Variants of a nanobody against a DUF6950 domain-containing protein

The target was a DUF6950 domain-containing protein from Pseudomonadota.

Target sequence: MRHPDWQIRIITTIQAATERPFCWGENDCCLFVADVCLAACDKDPAAQYRGRYTTEIGAKRVLAKTHGSIEAALDALFVRVPIAMAQRGDALVFDGPNGITAGVMWAGQVWAMTEQGARPIPDQVPLIAWRVE

Starting nanobody, numbered sequentially along the chain: ELQLVESGGGLVQAGGSLTVSCAASGFPFSILAMGWSRQAPGKERELVAAINYSGSTNYADTVKGRFTISRDNAKNTLYLQMNSLKPEDTAMYYCAAEVSYYERVREERLKYWGQGTQVTVSG

This is the structural model for those sequences.
């Protein structure tokens, strides 16, 4: 179940993520999505690997040892929904320039982590959506 | 926008106790990582106590065992209980916060700061 004030909790979490540069293990693609999930409903898809890596290679090792993929981590906590039914605060994956990328639905757009912080990513078509609750 | 207002500072004798408080408004309180930093004249600011989003705390070695940080989410208030106070604890005490889900609160990441409350330990 989402917190009653889930909207402002997500807005302030996204705002903080826009203001921080990309940093493996602190402010990265998976942690951005996990932070939004925590803010909305207290469920953390990154619970088993938060704080356990500081590099891209470290992130891949930890993910392989736990869920194997970001999709599996989200599946462990949330139910998939049709793409057309994705709502504000729902988690997504899409096929980005560097492969499968995690993001969130917000204000009609896909938001994802970039090198300069979280940003809306235009013209992305989600592959999978999860109801974050 | 997030507002932080400290209170409860004052003059206290060495060996005494004092509680300072920080009222927060403008953001959901329970998502804040928060801390208390102090600055004495001519010295660098020092994070003395911090509490993360999940309630885990960390303390500077200079205050461990004497200071206790806590939060009351129903009252949107952060507290610092200071016991066994020493003259070297004399400083301006600042409440600080950020929206963060990291396990350890770090001073360089704290973004929002109050105006401070003076604690003076005599004797």
């Amino acid at each position: 179940m989402r917190h009653p004030d889930w909207q402002i909790r997500i807005i302030t979490t996204i705002q903080a993520a826009t203001e921080r540069p990309f940093c493996w293990g602190e402010n990265d693609c998976c942690l951005f999505v996990a932070d939004v999930c925590l803010a909305a409903c207290d469920k953390d898809p990154a619970a088993q690997y938060r704080g356990r890596y500081t590099t891209e290679i470290g992130a891949k090792r930890v993910l392989a040892k736990t869920h194997g993929s970001i999709e599996a981590a989200l599946d462990a906590l949330f139910v998939r929904v049709p793409i057309a039914m994705a709502q504000r605060g729902d988690a997504l994956v899409f096929d980005g320039p560097n492969g499968i990328t995690a993001g969130v639905m917000w204000a009609g757009q896909v938001w994802a982590m970039t090198e300069q912080g979280a940003r809306p990513i235009p013209d992305q078509v989600p592959l999978i959506a999860w109801r974050v609750e | 926008e997030l507002q932080l207002v400290e209170s409860g500072g004052g003059l206290v004798q060495a060996g005494g106790s004092l509680t300072v408080s920080c009222a927060a408004s403008g953001f959901p309180f329970s998502i804040l990582a928060m801390g208390w930093s102090r600055q004495a004249p001519g010295k660098e600011r020092e994070l003395v106590a911090a509490i993360n989003y999940s309630g885990s705390t960390n303390y500077a070695d200079t205050v461990k065992g004497r200071f206790t940080i806590s939060r009351d989410n129903a009252k949107n208030t952060l507290y610092l209980q200071m016991n066994s106070l020493k003259p070297e604890d004399t400083a301006m005490y600042y409440c600080a916060a950020e929206v963060s889900y990291y396990e350890r609160v770090r001073e360089e990441r704290l973004k929002y700061w109050g105006q401070g409350t003076q604690v003076t330990v005599s004797g």

All structures and effects on binding described here were computed rather than measured.

(1) Tyr102Ser/Glu103Lys changed CDR3 of the starting nanobody. Tyr102 had rested against target Glu26 and hydrogen-bonded to its backbone, while Glu103 had no stable contact. The variant was a better predicted binder and became the working design. Ser102 made no consistent contact, but Lys103 hydrogen-bonded to the backbone of target Arg50. That bond, or the removal of a negative charge, may have helped, although the mutations were not tested separately.

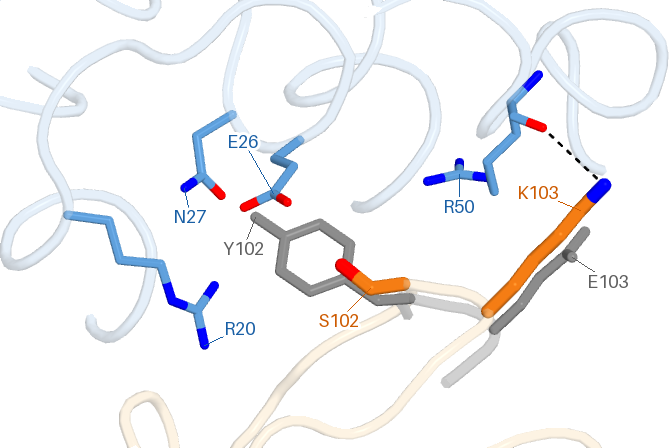
Tyr102Ser/Glu103Lys, with old side chains in gray, new ones in orange, and target Arg20, Glu26, Asn27 and Arg50 in blue. Here and below, any dashes link polar atoms that lie close in one sampled model; a bond that most other predictions lack is treated as absent in the text.

(2) Ser100Tyr replaced a CDR3 residue that only grazed target Arg20. It was predicted to be very harmful and was dropped. No reliable binding pose emerged, possibly because this position lacked room for a ring.

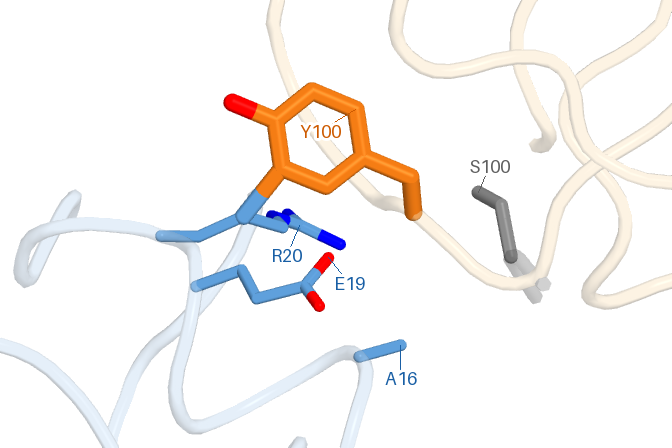
Ser100Tyr with target Ala16, Glu19 and Arg20.

(3) Tyr53Phe removed the hydroxyl from a CDR2 residue lying against target Leu38. It was predicted to be harmless but offered no clear gain, so Tyr53 stayed. Phenylalanine kept the Leu38 contact, suggesting that the ring sufficed. Elsewhere, binder Lys103 lost its bond to target Arg50.

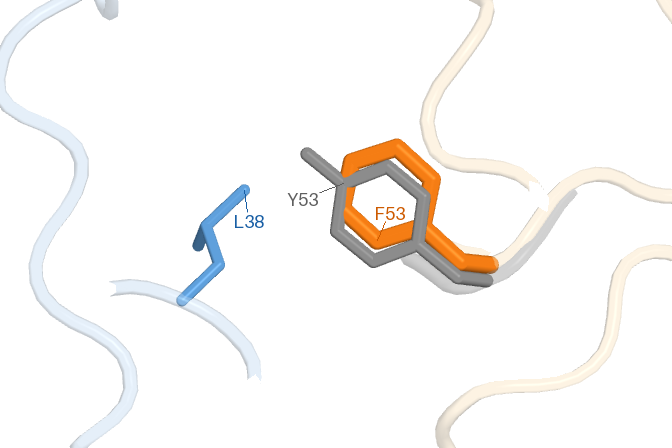
Tyr53Phe with target Leu38.

(4) Tyr53Arg put a charged side chain at the same contact with target Leu38. The variant was predicted to bind far more weakly and was set aside. Its pose was uncertain, but flexible, charged arginine was probably a poor substitute for a ring against leucine.

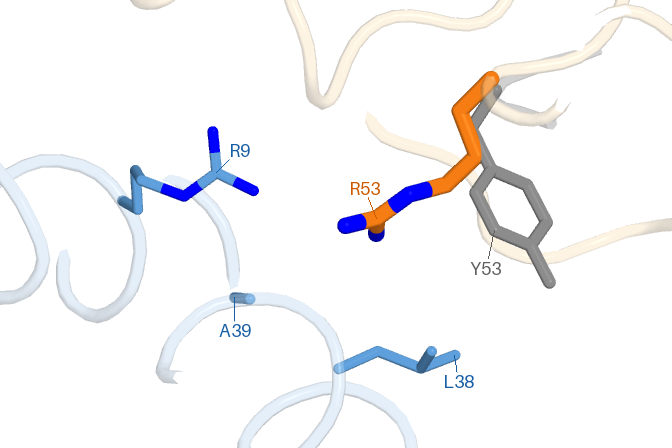
Tyr53Arg overlaid on the working design's pose, with target Arg9, Leu38 and Ala39.

(5) Ile31Thr/Lys103Asn altered a CDR1 residue packed against target Arg9 and the CDR3 lysine bonded to the backbone of target Arg50. This much poorer predicted binder was not kept. The complex could not be modelled reliably, and reduced nonpolar packing, loss of the lysine, or both could have been responsible.

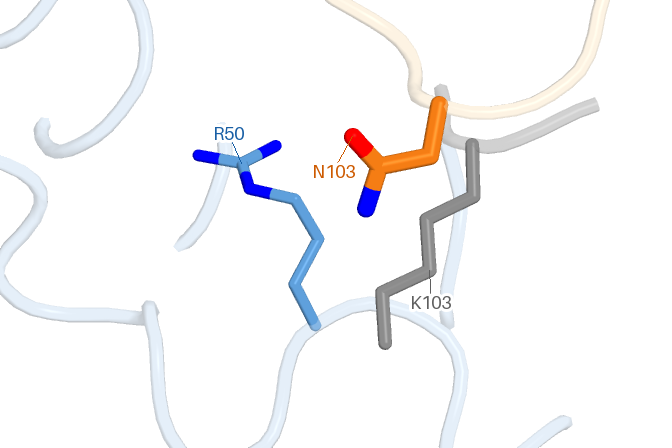
Lys103Asn overlaid on the working design's pose, with target Arg50.

(6) Tyr101Phe changed a CDR3 residue that hydrogen-bonded to target Thr13 and packed against Thr13, Asp35 and Leu38, all in helices. The variant was predicted to bind more tightly and became the working design. Phe101 gave up Thr13 and lay against target Asp35, Leu38 and Ala39. Without the hydroxyl, the ring may have fitted this helical surface better and avoided the cost of stripping water from a polar group.

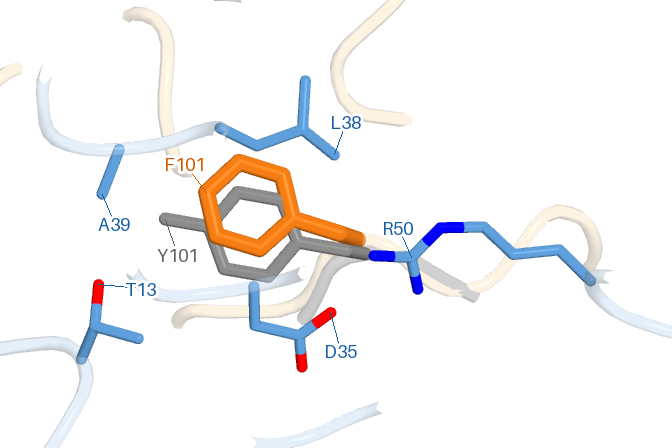
Tyr101Phe with target Thr13, Asp35, Leu38 and Ala39.

(7) Phe101Arg replaced the ring that contacted target Asp35, Leu38 and Ala39. The mutation was predicted to be very harmful, and Phe101 was retained. No dependable pose was obtained. Although arginine could in principle pair with Asp35, the site appeared to favor nonpolar packing.

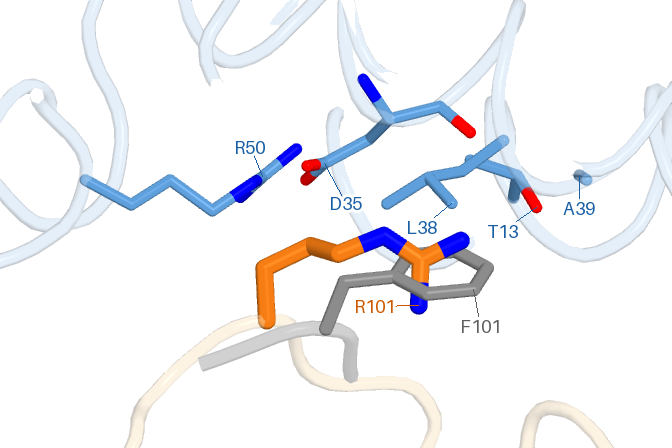
Phe101Arg overlaid on the working design's pose, with target Asp35, Leu38 and Ala39.

(8) Arg109Lys changed a CDR3 residue that formed a salt bridge with target Glu26 and sat near the like charge of target Arg20. It was predicted to be helpful and joined the working design. Lys109 kept the bridge without the close approach to Arg20, which plausibly eased repulsion. Binder Pro28 also gained contact with target Thr12, while binder Ser102 lost a hydrogen bond to Glu26 seen in the preceding working design.

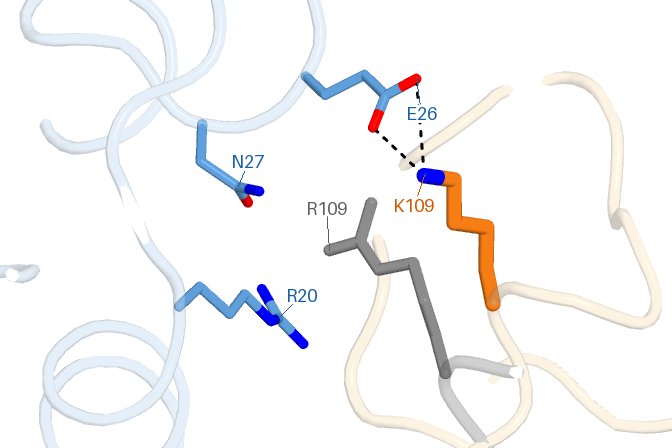
Arg109Lys with target Arg20, Glu26 and Asn27.

(9) Phe101Tyr/Lys103Gln altered the ring against target Asp35, Leu38 and Ala39, and a lysine that by then only brushed target Ala47 and Arg50. The variant was predicted to bind far more weakly and was discarded. Tyr101 regained its hydrogen bond and packing with target Thr13 but lost Ala39, while Gln103 remained as peripheral as the lysine. Altered ring packing and the lost charge may both have contributed.

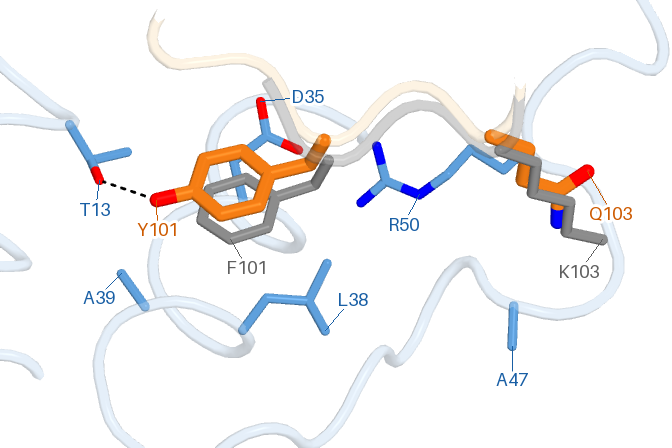
Phe101Tyr/Lys103Gln with target Thr13, Asp35, Leu38, Ala39, Ala47 and Arg50.

(10) Glu98Val/Lys109Leu replaced CDR3 residues that formed salt bridges with target Arg20 and Glu26, respectively. The result was a poorer predicted binder and was not carried forward. Val98 scarcely reached Arg20, and Leu109 had no lasting contact. These charged target loop residues seemed to prefer oppositely charged partners, though the share of each bridge was unresolved.

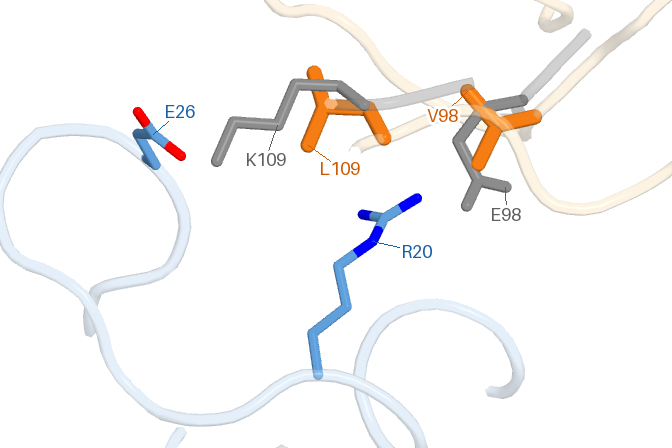
Glu98Val/Lys109Leu with target Arg20 and Glu26.

(11) Phe101Tyr alone returned the hydroxyl to the ring contacting target Asp35, Leu38 and Ala39. It was predicted to be harmful, so Phe101 stayed. Tyrosine again traded Ala39 for target Thr13, whose hydrogen bond apparently did not repay the change. The penalty was smaller than in variant 9, implying that Lys103Gln had added a cost there that the contacts did not explain.

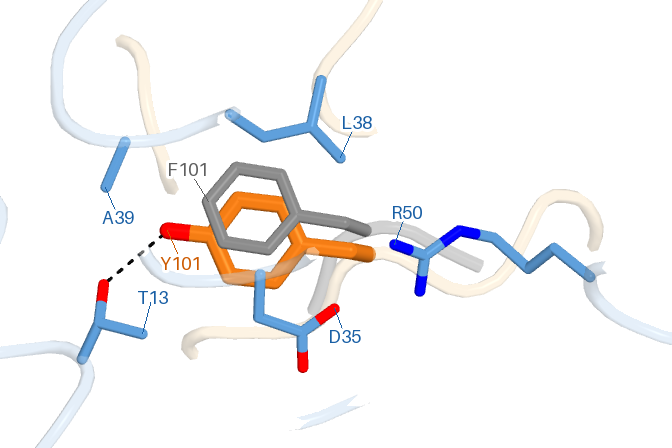
Phe101Tyr with target Thr13, Asp35, Leu38 and Ala39.

(12) Glu98Trp replaced the carboxylate paired with target Arg20. The variant was a far poorer predicted binder and was dropped. It could not be placed on the target with confidence. Because the valine-containing variant 10 had suffered less, the indole's bulk may have compounded the loss of the salt bridge.

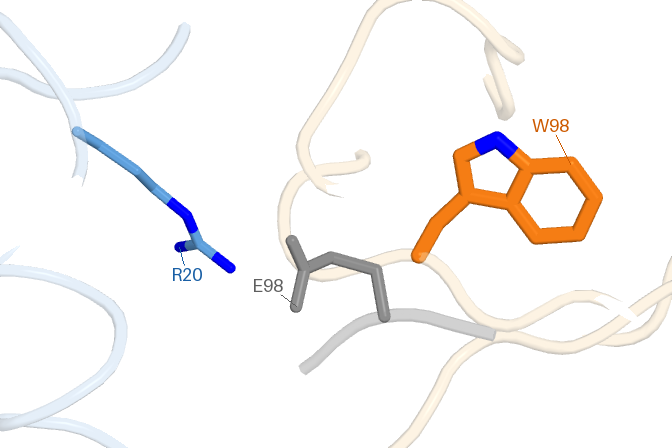
Glu98Trp overlaid on the working design's pose, with target Arg20.

(13) Pro28Trp changed a CDR1 residue nestled against target Ile8, Arg9 and Thr12. It was predicted to be very harmful, and proline was kept. The pose was unresolved, but compact, rigid proline probably suited this helix face in a way that tryptophan could not.

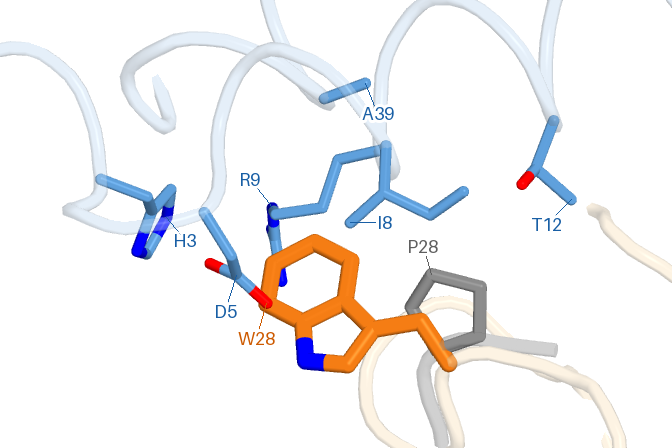
Pro28Trp overlaid on the working design's pose, with target Ile8, Arg9 and Thr12.

(14) Tyr112Met replaced a CDR3 residue in marginal contact with target Glu19. The variant was predicted to bind more weakly and was not adopted. Met112 had no persistent contact, and binder Pro28 and Ile31 both lost their packing against target Thr12. The tyrosine may therefore have helped indirectly, by positioning the binding loops.

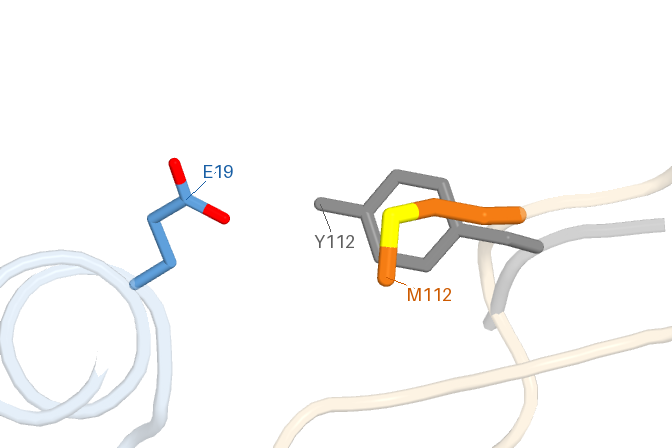
Tyr112Met with target Glu19.

(15) Ile31Asp/Phe101Trp changed the CDR1 contact with target Arg9 and Thr12 and the CDR3 contact with target Asp35, Leu38 and Ala39. The pair was predicted to be very harmful and was rejected. No trustworthy pose remained. Aspartate may have sacrificed nonpolar packing despite the nearby arginine, or tryptophan may have been too large; the effects were not separated.

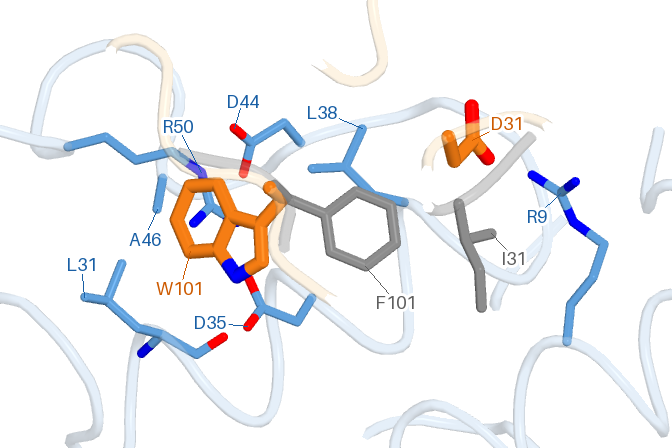
Ile31Asp/Phe101Trp overlaid on the working design's pose, with target Arg9, Asp35, Leu38 and Arg50.

(16) Tyr53Arg again replaced the ring against target Leu38, now in a binder carrying Phe101 and Lys109. This variant was also predicted to bind far more weakly, and Tyr53 remained. Its placement was once more uncertain, suggesting that gains in CDR3 could not offset a charge replacing the ring in CDR2.

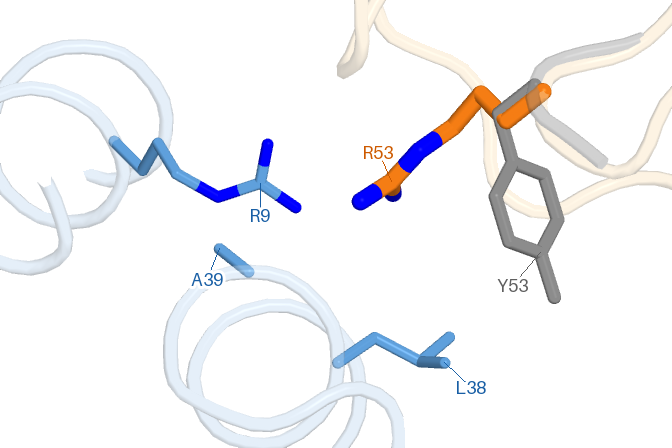
Tyr53Arg overlaid on the working design's pose, with target Arg9, Leu38 and Ala39.

(17) Phe101Gly removed the side chain lying against target Asp35, Leu38 and Ala39. It gave a much poorer predicted binder, leaving the working design unchanged. No reliable complex was modelled. Glycine presumably left the helical patch uncovered and may also have loosened CDR3.

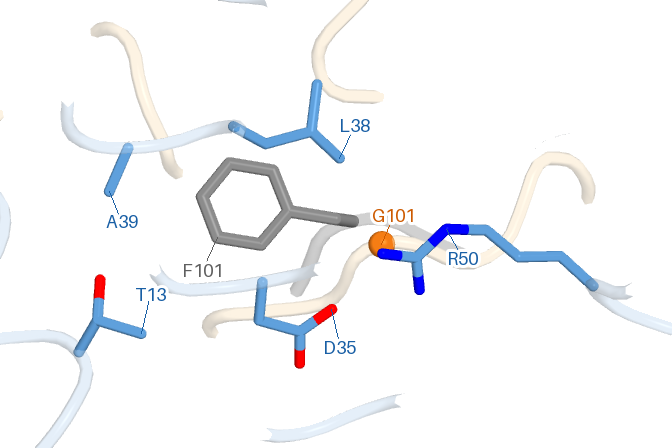
Phe101Gly overlaid on the working design's pose, with target Asp35, Leu38 and Ala39.

The best design overall was variant 8, carrying Tyr101Phe/Tyr102Ser/Glu103Lys/Arg109Lys. It was a far better predicted binder than the starting nanobody, and its interface was modelled with confidence.

Final sequence: ELQLVESGGGLVQAGGSLTVSCAASGFPFSILAMGWSRQAPGKERELVAAINYSGSTNYADTVKGRFTISRDNAKNTLYLQMNSLKPEDTAMYYCAAEVSFSKRVREEKLKYWGQGTQVTVSG

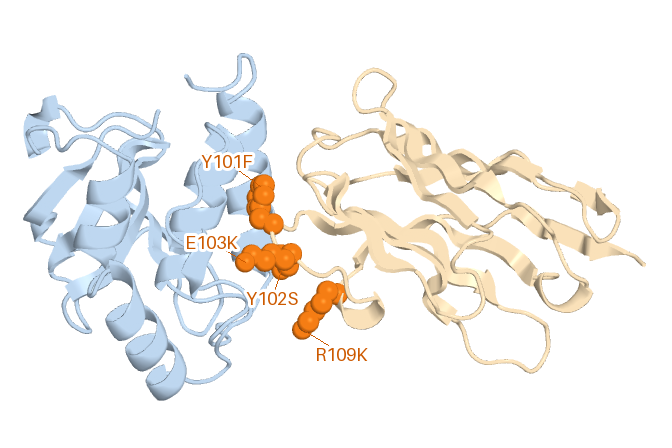
The final complex, with the target in pale blue, the binder in pale orange, and side chains that differ from the start as orange spheres.

Against the target's helices, the predictions favored nonpolar side chains of suitable size. Binder position 101, against target Asp35, Leu38 and Ala39, did better with phenylalanine than with tyrosine, arginine or glycine. Position 53 accepted either tyrosine or phenylalanine against Leu38. In CDR1, Phe27, Pro28 and Ile31 together covered target Ile8, Arg9 and Thr12, and Ser30 hydrogen-bonded to Arg9. Binder Val99 contacted target Ala16 and made a backbone hydrogen bond to Arg20.

At the target's charged patch, the predictions favored opposite charges: binder Glu98 for target Arg20, Lys109 rather than arginine for target Glu26, and Lys111 for target Glu19. Binder positions 27, 30, 99 and 111 were never varied, so their roles rested on modelled contacts alone. Ser100, Lys103 and Tyr112 of the binder appeared worth keeping despite their slight contacts. The changes to avoid, by these predictions, were bulky rings at 28, 98 or 100, arginine at 53 or 101, joint removal of the salt bridges at 98 and 109, and possibly polar residues at 31, which were tested only alongside other mutations.